# Mutating a minibinder against glycerate kinase

Target, glycerate kinase from Propionibacteriaceae: MRVVIASDALAGLEPAASSEVIARAFAERGVSVAVVPLAATGRALREGIATSAPDHVVAAPSTSEDLGDLLRGDPARLVLDLTAIRVDDLGRGALVGADPAAELAEIARRWRARELVALVPDDQVGQEFTGLNGFASTQLRSEGADLTAVLAADAEAGRWAALLGIDPAPGAGAARGLGLLVQGAGGTVTDPLSFLVDRFGLAATIAQADLVVTGAESLDFHALGGPVVKRVAAMASEALRPVIAVVGRNFVSARELRLGGFETAYPLVPGGSEENPTPERLAEVAAHVARTWQW

Starting binder: MDDDDESGSYTRIYYDPIKFKDDDDDDDDFFLAKITVTFNSKTKSLSVSVDADAADLDDPKVRAKISAAVDEALSSFLSGNPFLDDD

Predicted starting complex, target first:
Amino acid sequence: MRVVIASDALAGLEPAASSEVIARAFAERGVSVAVVPLAATGRALREGIATSAPDHVVAAPSTSEDLGDLLRGDPARLVLDLTAIRVDDLGRGALVGADPAAELAEIARRWRARELVALVPDDQVGQEFTGLNGFASTQLRSEGADLTAVLAADAEAGRWAALLGIDPAPGAGAARGLGLLVQGAGGTVTDPLSFLVDRFGLAATIAQADLVVTGAESLDFHALGGPVVKRVAAMASEALRPVIAVVGRNFVSARELRLGGFETAYPLVPGGSEENPTPERLAEVAAHVARTWQW
Amino acid sequence: MDDDDESGSYTRIYYDPIKFKDDDDDDDDFFLAKITVTFNSKTKSLSVSVDADAADLDDPKVRAKISAAVDEALSSFLSGNPFLDDD
């Protein structure tokens, strides 16, 4: 029997540690296990990148000027965490010369033989740069910009792309338009989980598994356990593999779980409990899960 | 025309249970050897990291089992198998 454990943080443990607790329970029973720790943000994401792609420099610039310094740097491989950056200058501060297009072309030449990846929120990976579906009409509008401000930002974005000589591709609108600069430098725009899934080979692993186990602190109808659980369940469903969840708390019915693609879920504590799930409770539940699903 | 296999796994983590006794069907006393294998298709570099804490590394039988676990993990990785148990 082959089991893949692909979990988010759980029971106060980071994804690698929480997945390992579950893996131990199966391995102690002679089950063949694979572990793919996942996270969409923060320190856990950076640890996942360091494990899966240790030759990459990882940085999270907070300003356009910091982004520019990183683009002019010398690492052979760079991952830019743009998931939390909030700038409104379209990356203008990254380009310091009198001719921004020529400067960006030089940056692009330097990155041609290297690897540049920008991580953005999942829902922005295909974000268009301008127009009705551009970042101004979606992201800025949703943040409360009035129509006059949206139209002005959209027009300014178009002028910026024209100045740089870039024909925006899907993703150029990511991170409030910073995706354009990344594309112009020769980089790619993706989301954290797609990066980790690719570098850990999760799709191939699920295709060879008999059971997929995922986990997160809670499972509810609106978020369904968050981006890790959603991604793993979708991949398991596409591969026609059974998926179960180990969760801190479960707020969904058995019917809702099956509509989400799960065989079942195993909570560490009752949904209404004020107790915090613990690593010891995770080990107890994981042992029960391993006994139940061992064949 | 296709190095699209290069978009596959760069890193896999293997777990191999290491037992402290020769004969134990019902022995719950063992640890996992955590073997991380990383391949970078652009630099053509391969690295292996082993975490087998709690192992008595002064015991030559333990060292031999860890060495065998590493060999199996490398064989599985190179054959594209994300699991230690063969096919």
């Amino acid at each position: 029997m082959r089991v893949v454990i692909a979990s988010d943080a759980l029971a106060g443990l980071e994804p690698a540690a929480s997945s390992e607790v579950i893996a131990r329970a199966f391995a102690e029973r002679g089950v063949s296990v694979a572990v793919v720790p996942l996270a969409a943000t923060g320190r856990a994401l950076r640890e996942g990148i360091a494990t899966s792609a240790p030759d990459h420099v990882v940085a999270a610039p907070s300003t356009s000027e910091d982004l520019g310094d990183l683009l002019r740097g010398d690492p052979a491989r760079l991952v830019l965490d743009l998931t939390a950056i909030r700038v409104d200058d379209l990356g203008r501060g990254a380009l310091v010369g009198a001719d921004p297009a020529a400067e960006l072309a030089e940056i692009a030449r330097r990155w041609r033989a290297r690897e540049l990846v920008a991580l953005v929120p999942d829902d922005q990976v295909g974000q268009e740069f301008t127009g009705l579906n551009g970042f101004a009409s979606t992201q800025l509008r949703s943040e409360g910009a009035d129509l006059t401000a949206v139209l002005a930002a959209d027009a300014e974005a178009g002028r910026w792309a024209a100045l740089l000589g870039i024909d925006p591709a899907p993703g150029a609108g990511a991170a409030r338009g910073l995706g354009l600069l990344v594309q112009g430098a020769g980089g790619t725009v993706t989301d954290p989980l797609s990066f980790l899934v690719d570098r850990f080979g999760l799709a191939a692993t699920i295709a060879q598994a008999d059971l997929v186990v995922t986990g997160a602190e809670s499972l509810d109808f609106h978020a369904l356990g968050g981006p890790v659980v959603k991604r793993v369940a979708a991949m398991a469903s596409e591969a026609l593999r059974p998926v179960i969840a180990v969760v801190g708390r479960n707020f969904v019915s058995a019917r809702e779980l099956r509509l989400g693609g799960f065989e079942t879920a195993y909570p560490l504590v009752p949904g209404g409990s004020e107790e915090n799930p613990t690593p010891e409770r995770l080990a107890e539940v994981a042992a029960h899960v391993a006994r139940t699903w061992q064949w | 025309m296709d190095d699209d296999d290069e978009s596959g796994s760069y890193t896999r983590i293997y777990y191999d249970p290491i037992k402290f006794k020769d004969d134990d069907d019902d022995d719950d006393d063992f640890f996992l050897a955590k073997i991380t294998v990383t391949f970078n298709s652009k630099t053509k570099s391969l690295s292996v990291s082993v975490d087998a804490d709690a192992a008595d590394l002064d015991d030559p039988k333990v060292r031999a089992k860890i060495s065998a676990a590493v060999d199996e993990a490398l064989s599985s990785f190179l054959s594209g198998n994300p699991f230690l148990d063969d096919d």

Every structure and binding effect described here was predicted by computation, not measured.

## D86E

The loop mutation D86E scored about level with the starting binder, which remained the incumbent. Neither aspartate nor the longer glutamate kept hold of the target from this position near the C-terminus.

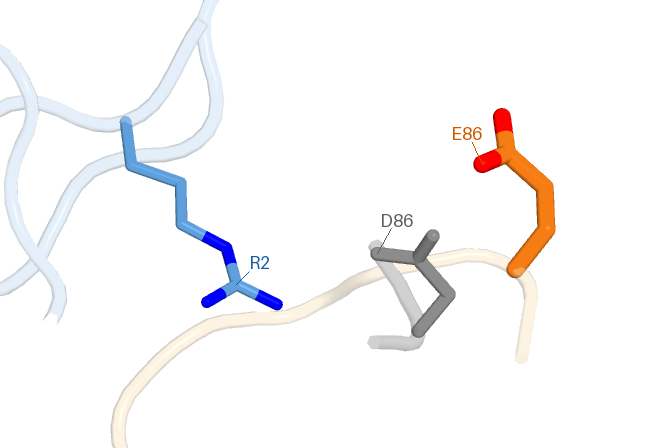
D86E beside target R2, with the old side chain in gray, the new one in orange and the target in blue. These views use one predicted model apiece and draw its polar contacts as dashes; some don't hold up in repeat predictions, and the text doesn't count them.

## S9T and L32I

Combining S9T in the first strand with L32I in the second gave a mutant predicted to bind more tightly, and it became the incumbent. Binder S9 had only grazed target D198 and R199. In a shifted pose, T9 lay against target A53 and P54, hydrogen-bonded to D55 and made a backbone hydrogen bond to R199. I32 kept leucine's contact with target R24 and added A27 and E28, while binder I13 gained backbone pairing with target V35.

Both new residues are beta-branched and may have stabilized the strands, though their contributions could not be separated.

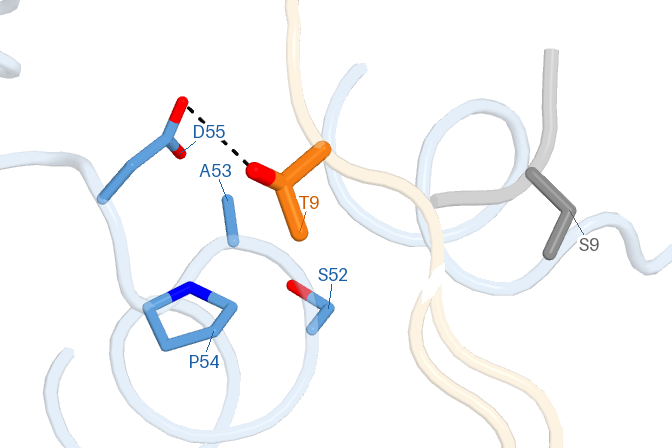
S9T with target S52, A53, P54 and D55, the old binder overlaid on the new pose.

## R12K and I13L

The first-strand pair R12K and I13L scored far below the incumbent. Binder R12 had hydrogen-bonded to the backbone of target F200, and I13 had paired with and rested against target V35. The mutant could not be placed reliably on the target. Conservative as these mutations look, arginine's forked hydrogen-bonding group or isoleucine's strand preference may have been needed.

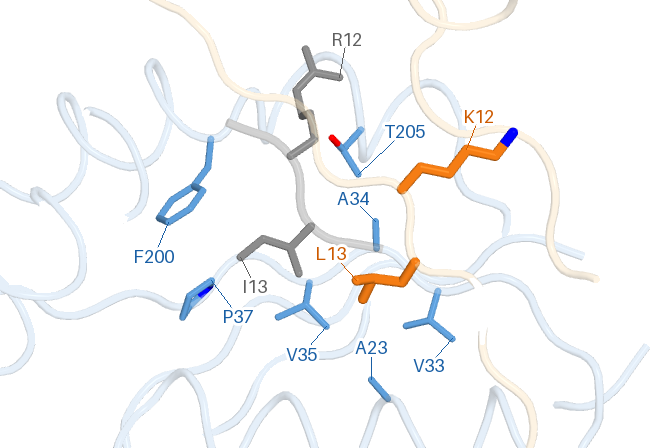
R12K and I13L overlaid on the earlier pose, near target V35, P37 and F200.

## D53W and D86L

With the loop mutations D53W and D86L, the binder was superior by the score, and both were carried forward. Binder D53 had formed a salt bridge with target R24. W53 lay against that arginine instead, plausibly because a broad aromatic ring suits its flat, charged end. Elsewhere, binder D16 gained a hydrogen bond to target S32, and binder P82 settled against target A204 and T205. L86 made no lasting contact, so tryptophan seemed the likelier contributor, but it was not tested alone.

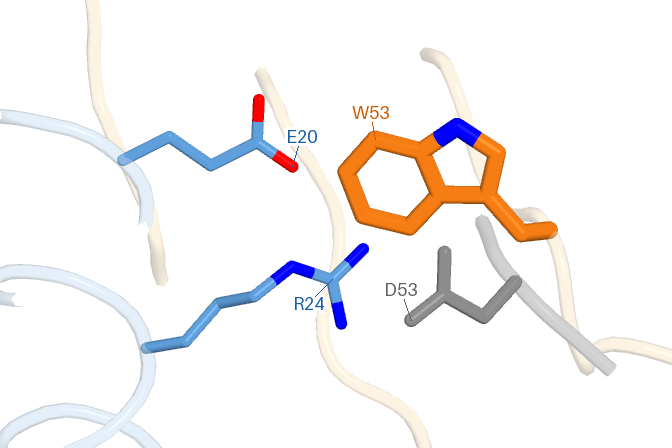
D53W with target E20 and R24.

## N40W

N40W, in the second strand, was predicted to bind more weakly than the incumbent. Asparagine had hydrogen-bonded to target D55, whereas tryptophan only leaned against it. A bulky ring was probably a poor substitute for a small polar partner beside that carboxylate.

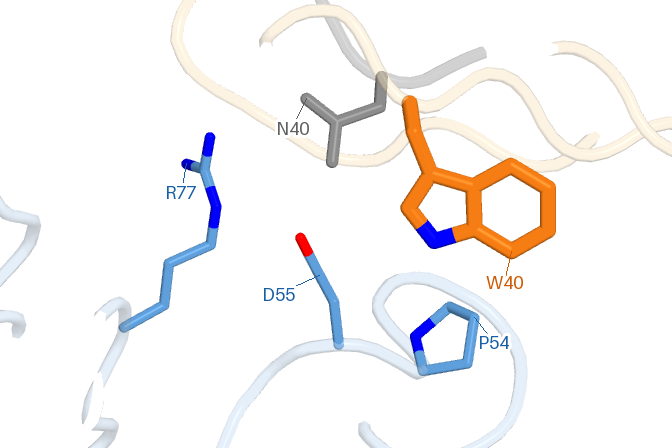
N40W with target P54, D55 and R77.

## P82N

The P82N mutant, altered in the C-terminal loop, scored below the incumbent. Proline had nestled against target helix residues A204, T205 and Q208, but asparagine found no stable partner. The neighboring binder F83 also lost target R2, V3 and A34, suggesting that the rigid proline had helped position it.

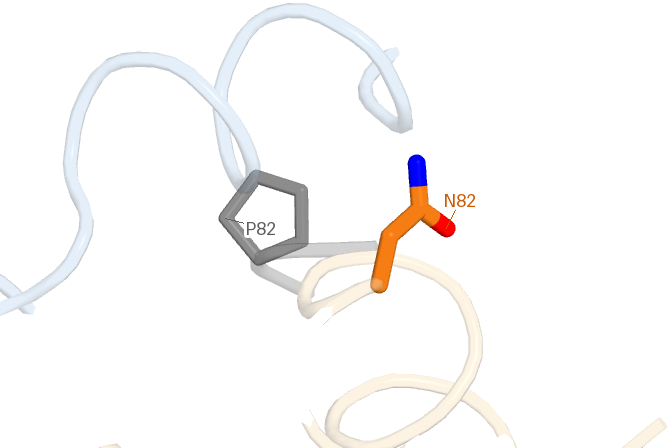
P82N, with the old binder overlaid on the new pose and no target residue near enough to draw.

## S7G and Y10V

Together, S7G and Y10V were inferior by the score and were dropped. In the binder's N-terminal loop, G7 lost serine's backbone hydrogen bond to target R199. In the first strand, Y10 had covered target D198 and R199, while V10 merely brushed target S52 and R199. A looser loop, a smaller side chain or both could have been responsible.

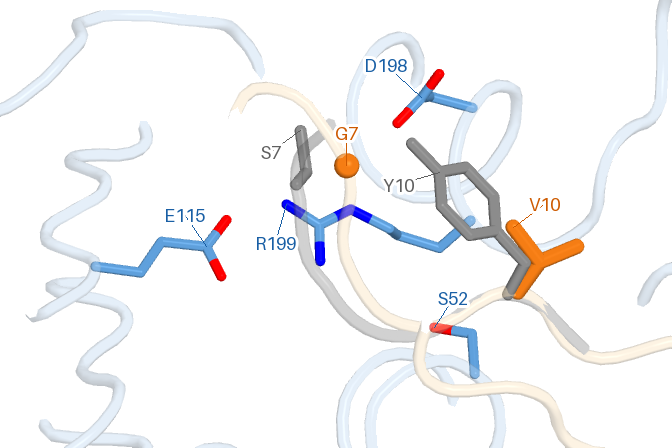
S7G and Y10V with target S52, E115, D198 and R199.

## G8S

G8S, in the N-terminal loop, scored above the incumbent and replaced it. Glycine had scarcely reached target R199, whereas serine hydrogen-bonded to target E115. The adjacent binder S7 also gained hydrogen bonds to target D198 and R199. Serine probably helped by offering the carboxylate a donor while making the loop less flexible.

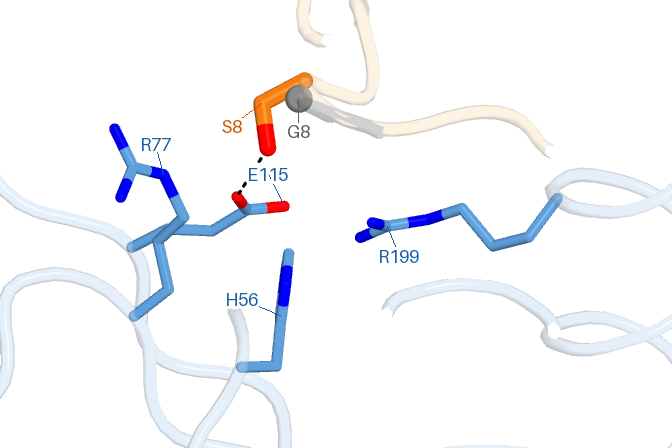
G8S with target H56, R77, E115 and R199.

## S8G and S41R

The reversion S8G, joined by the loop mutation S41R, was predicted to bind far more weakly. The hydrogen bond to target E115 disappeared, as did the one from binder S7 to target D198. This agreed with a useful role for S8, but the fall exceeded the earlier gain. S41R may have added a cost that the contacts did not explain, since neither residue there engaged the target steadily.

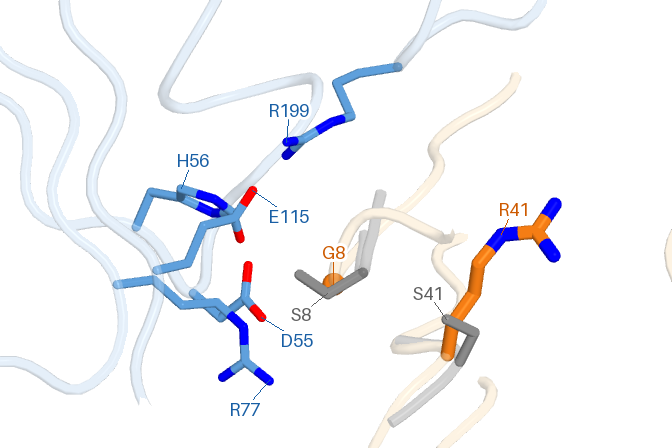
S8G and S41R with target D55, H56, R77, E115 and R199.

## F30L

In the second strand, F30L left the binder inferior to the incumbent by the score. Leucine still met target E28, as phenylalanine had, but binder R12 lost its hydrogen bond to the backbone of target R199, and binder Y14 left target A34. The larger ring may have helped seat the neighboring strand.

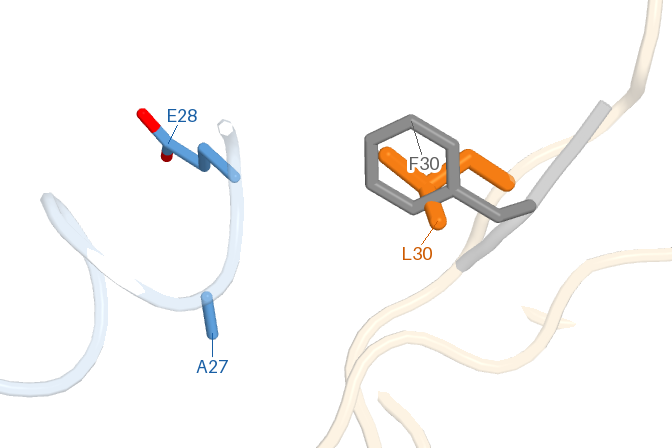
F30L with target A27 and E28.

## R12Q and D16L

A mutant carrying R12Q and D16L in the first strand scored far below the incumbent. Binder R12 had hydrogen-bonded to the target backbone at R199 and F200, whereas glutamine only skimmed that region. L16 stayed against target S32 but lost aspartate's hydrogen bonds to S32 and the V33 backbone. Removing polar anchors at two points along the strand probably explained the drop, in unknown shares.

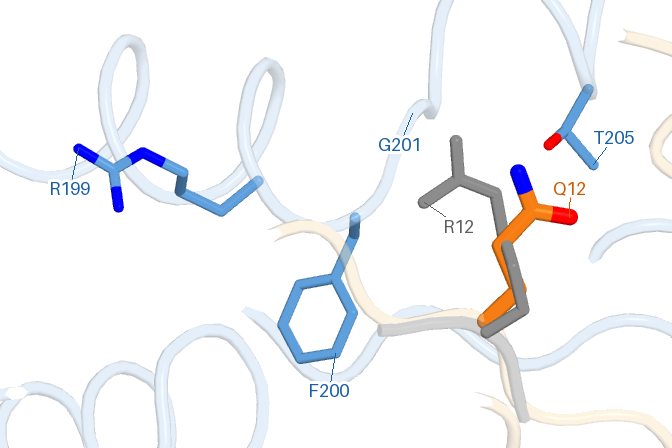
R12Q with target R199, F200, G201 and T205.

## T43V and F83Y

The loop mutations T43V and F83Y made the binder far inferior by the score. Binder position 43 hardly touched target R77 before or after. Y83 kept most of phenylalanine's partners and hydrogen-bonded to the backbone of target T205, but lost target V3. Farther away, binder Y10 and R12 lost contacts with target R199. Accommodating the hydroxyl may have displaced the binder, although an effect of T43V could not be excluded.

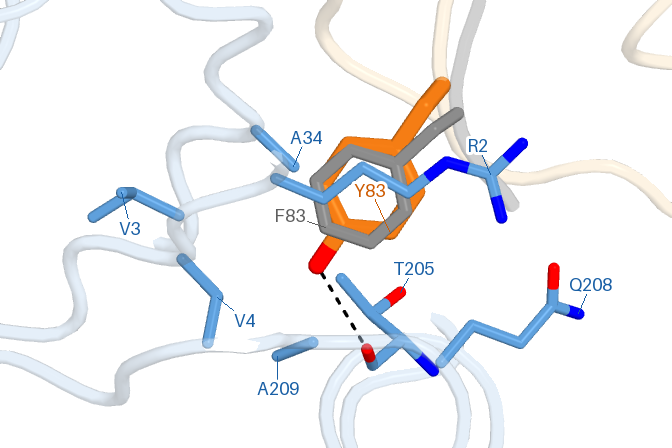
F83Y with target R2, V3, A34, T205, Q208 and A209.

## S7T and Y15R

With S7T and Y15R, the binder was predicted to bind far more weakly than the incumbent. In the first strand, Y15 had hydrogen-bonded to target E20, lain across A23, R24 and V35, and paired with the V33 backbone. Binder S7 had hydrogen-bonded to target D198 and R199. No trustworthy placement emerged for the mutant, so repulsion between the new arginine and target R24 was only a possible cause.

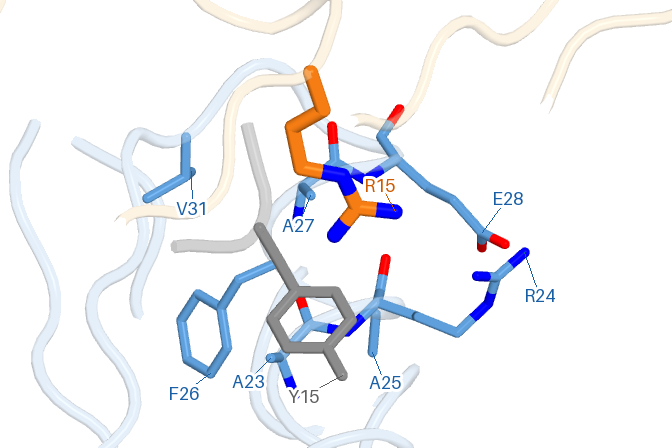
Y15R overlaid on the earlier pose, near target A23, R24, A27 and E28.

## I13T and Y14V

The adjacent first-strand mutations I13T and Y14V scored far below the incumbent. Binder I13 had rested on target V35 and P37, and binder Y14 on target A34. The mutant's position on the target was uncertain, but smaller side chains, one of them polar, would be expected to cover this nonpolar patch less well.

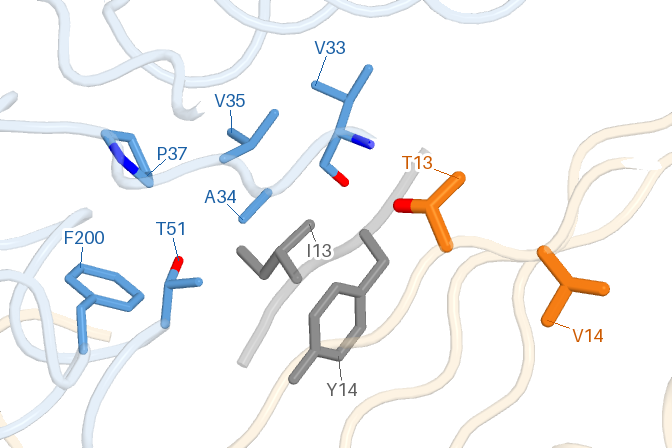
I13T and Y14V overlaid on the earlier pose, near target A34, V35 and P37.

## F30I and N81D

Pairing F30I with N81D put the mutant below the incumbent in score. In the C-terminal loop, D81 turned a glancing contact with target R2 into a salt bridge, but I30 nearly lost target E28. As with F30L, binder R12 lost its bond to target R199 and binder Y14 left target A34. That repetition pointed toward the missing phenylalanine, without clearing N81D.

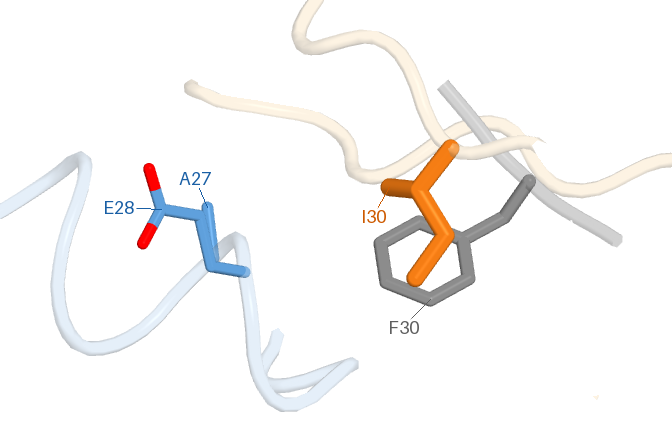
F30I with target A27 and E28.

## G8S, S9T, L32I, D53W and D86L together

The best design carried these five mutations. It scored far above the starting binder, and its interface was predicted with confidence.

Final binder: MDDDDESSTYTRIYYDPIKFKDDDDDDDDFFIAKITVTFNSKTKSLSVSVDAWAADLDDPKVRAKISAAVDEALSSFLSGNPFLDLD

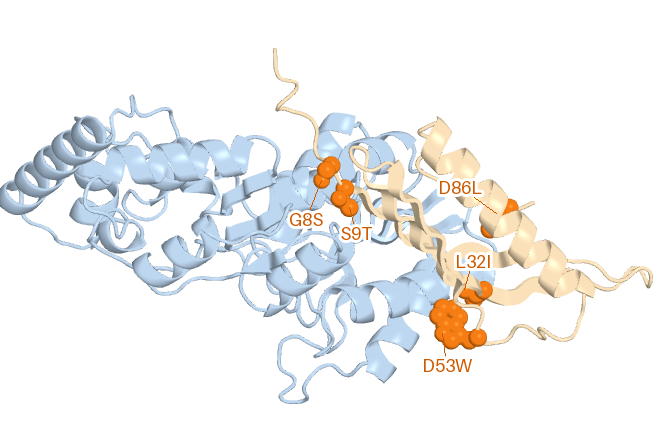
The final complex, with the target in pale blue, the binder in pale orange and the side chains that differ from the start as orange spheres.

## What this target wants from a binder

The predictions favored a first strand that paired its backbone with target R199, V35 and V33 through binder T11, I13 and Y15. Along it, they favored arginine at 12 to hydrogen-bond with the target backbone, isoleucine at 13 and tyrosine at 14 over the nonpolar patch, tyrosine at 15 against the target's E20–R24 helix, and aspartate at 16 beside target S32. These preferences came from double mutants, as did those for binder S7, T9, Y10, I32, W53 and F83, so each remained tentative.

Around that strand, the predictions favored small polar side chains at binder positions 7, 8, 9 and 40, facing the target's acidic D198, E115 and D55. Aromatic or aliphatic side chains at binder 30, 32 and 53 suited the helix bearing target R24, A27 and E28. Binder P82 and F83 supplied a rigid ring and a nonpolar aromatic group beside target T205 and Q208.

The predictions argued against trading hydrogen bonds for bulk at binder position 40, shrinking F30, replacing P82 or disturbing positions 12 to 16, even conservatively. A new hydrogen bond or salt bridge did not rescue mutants that also loosened the first strand's contacts.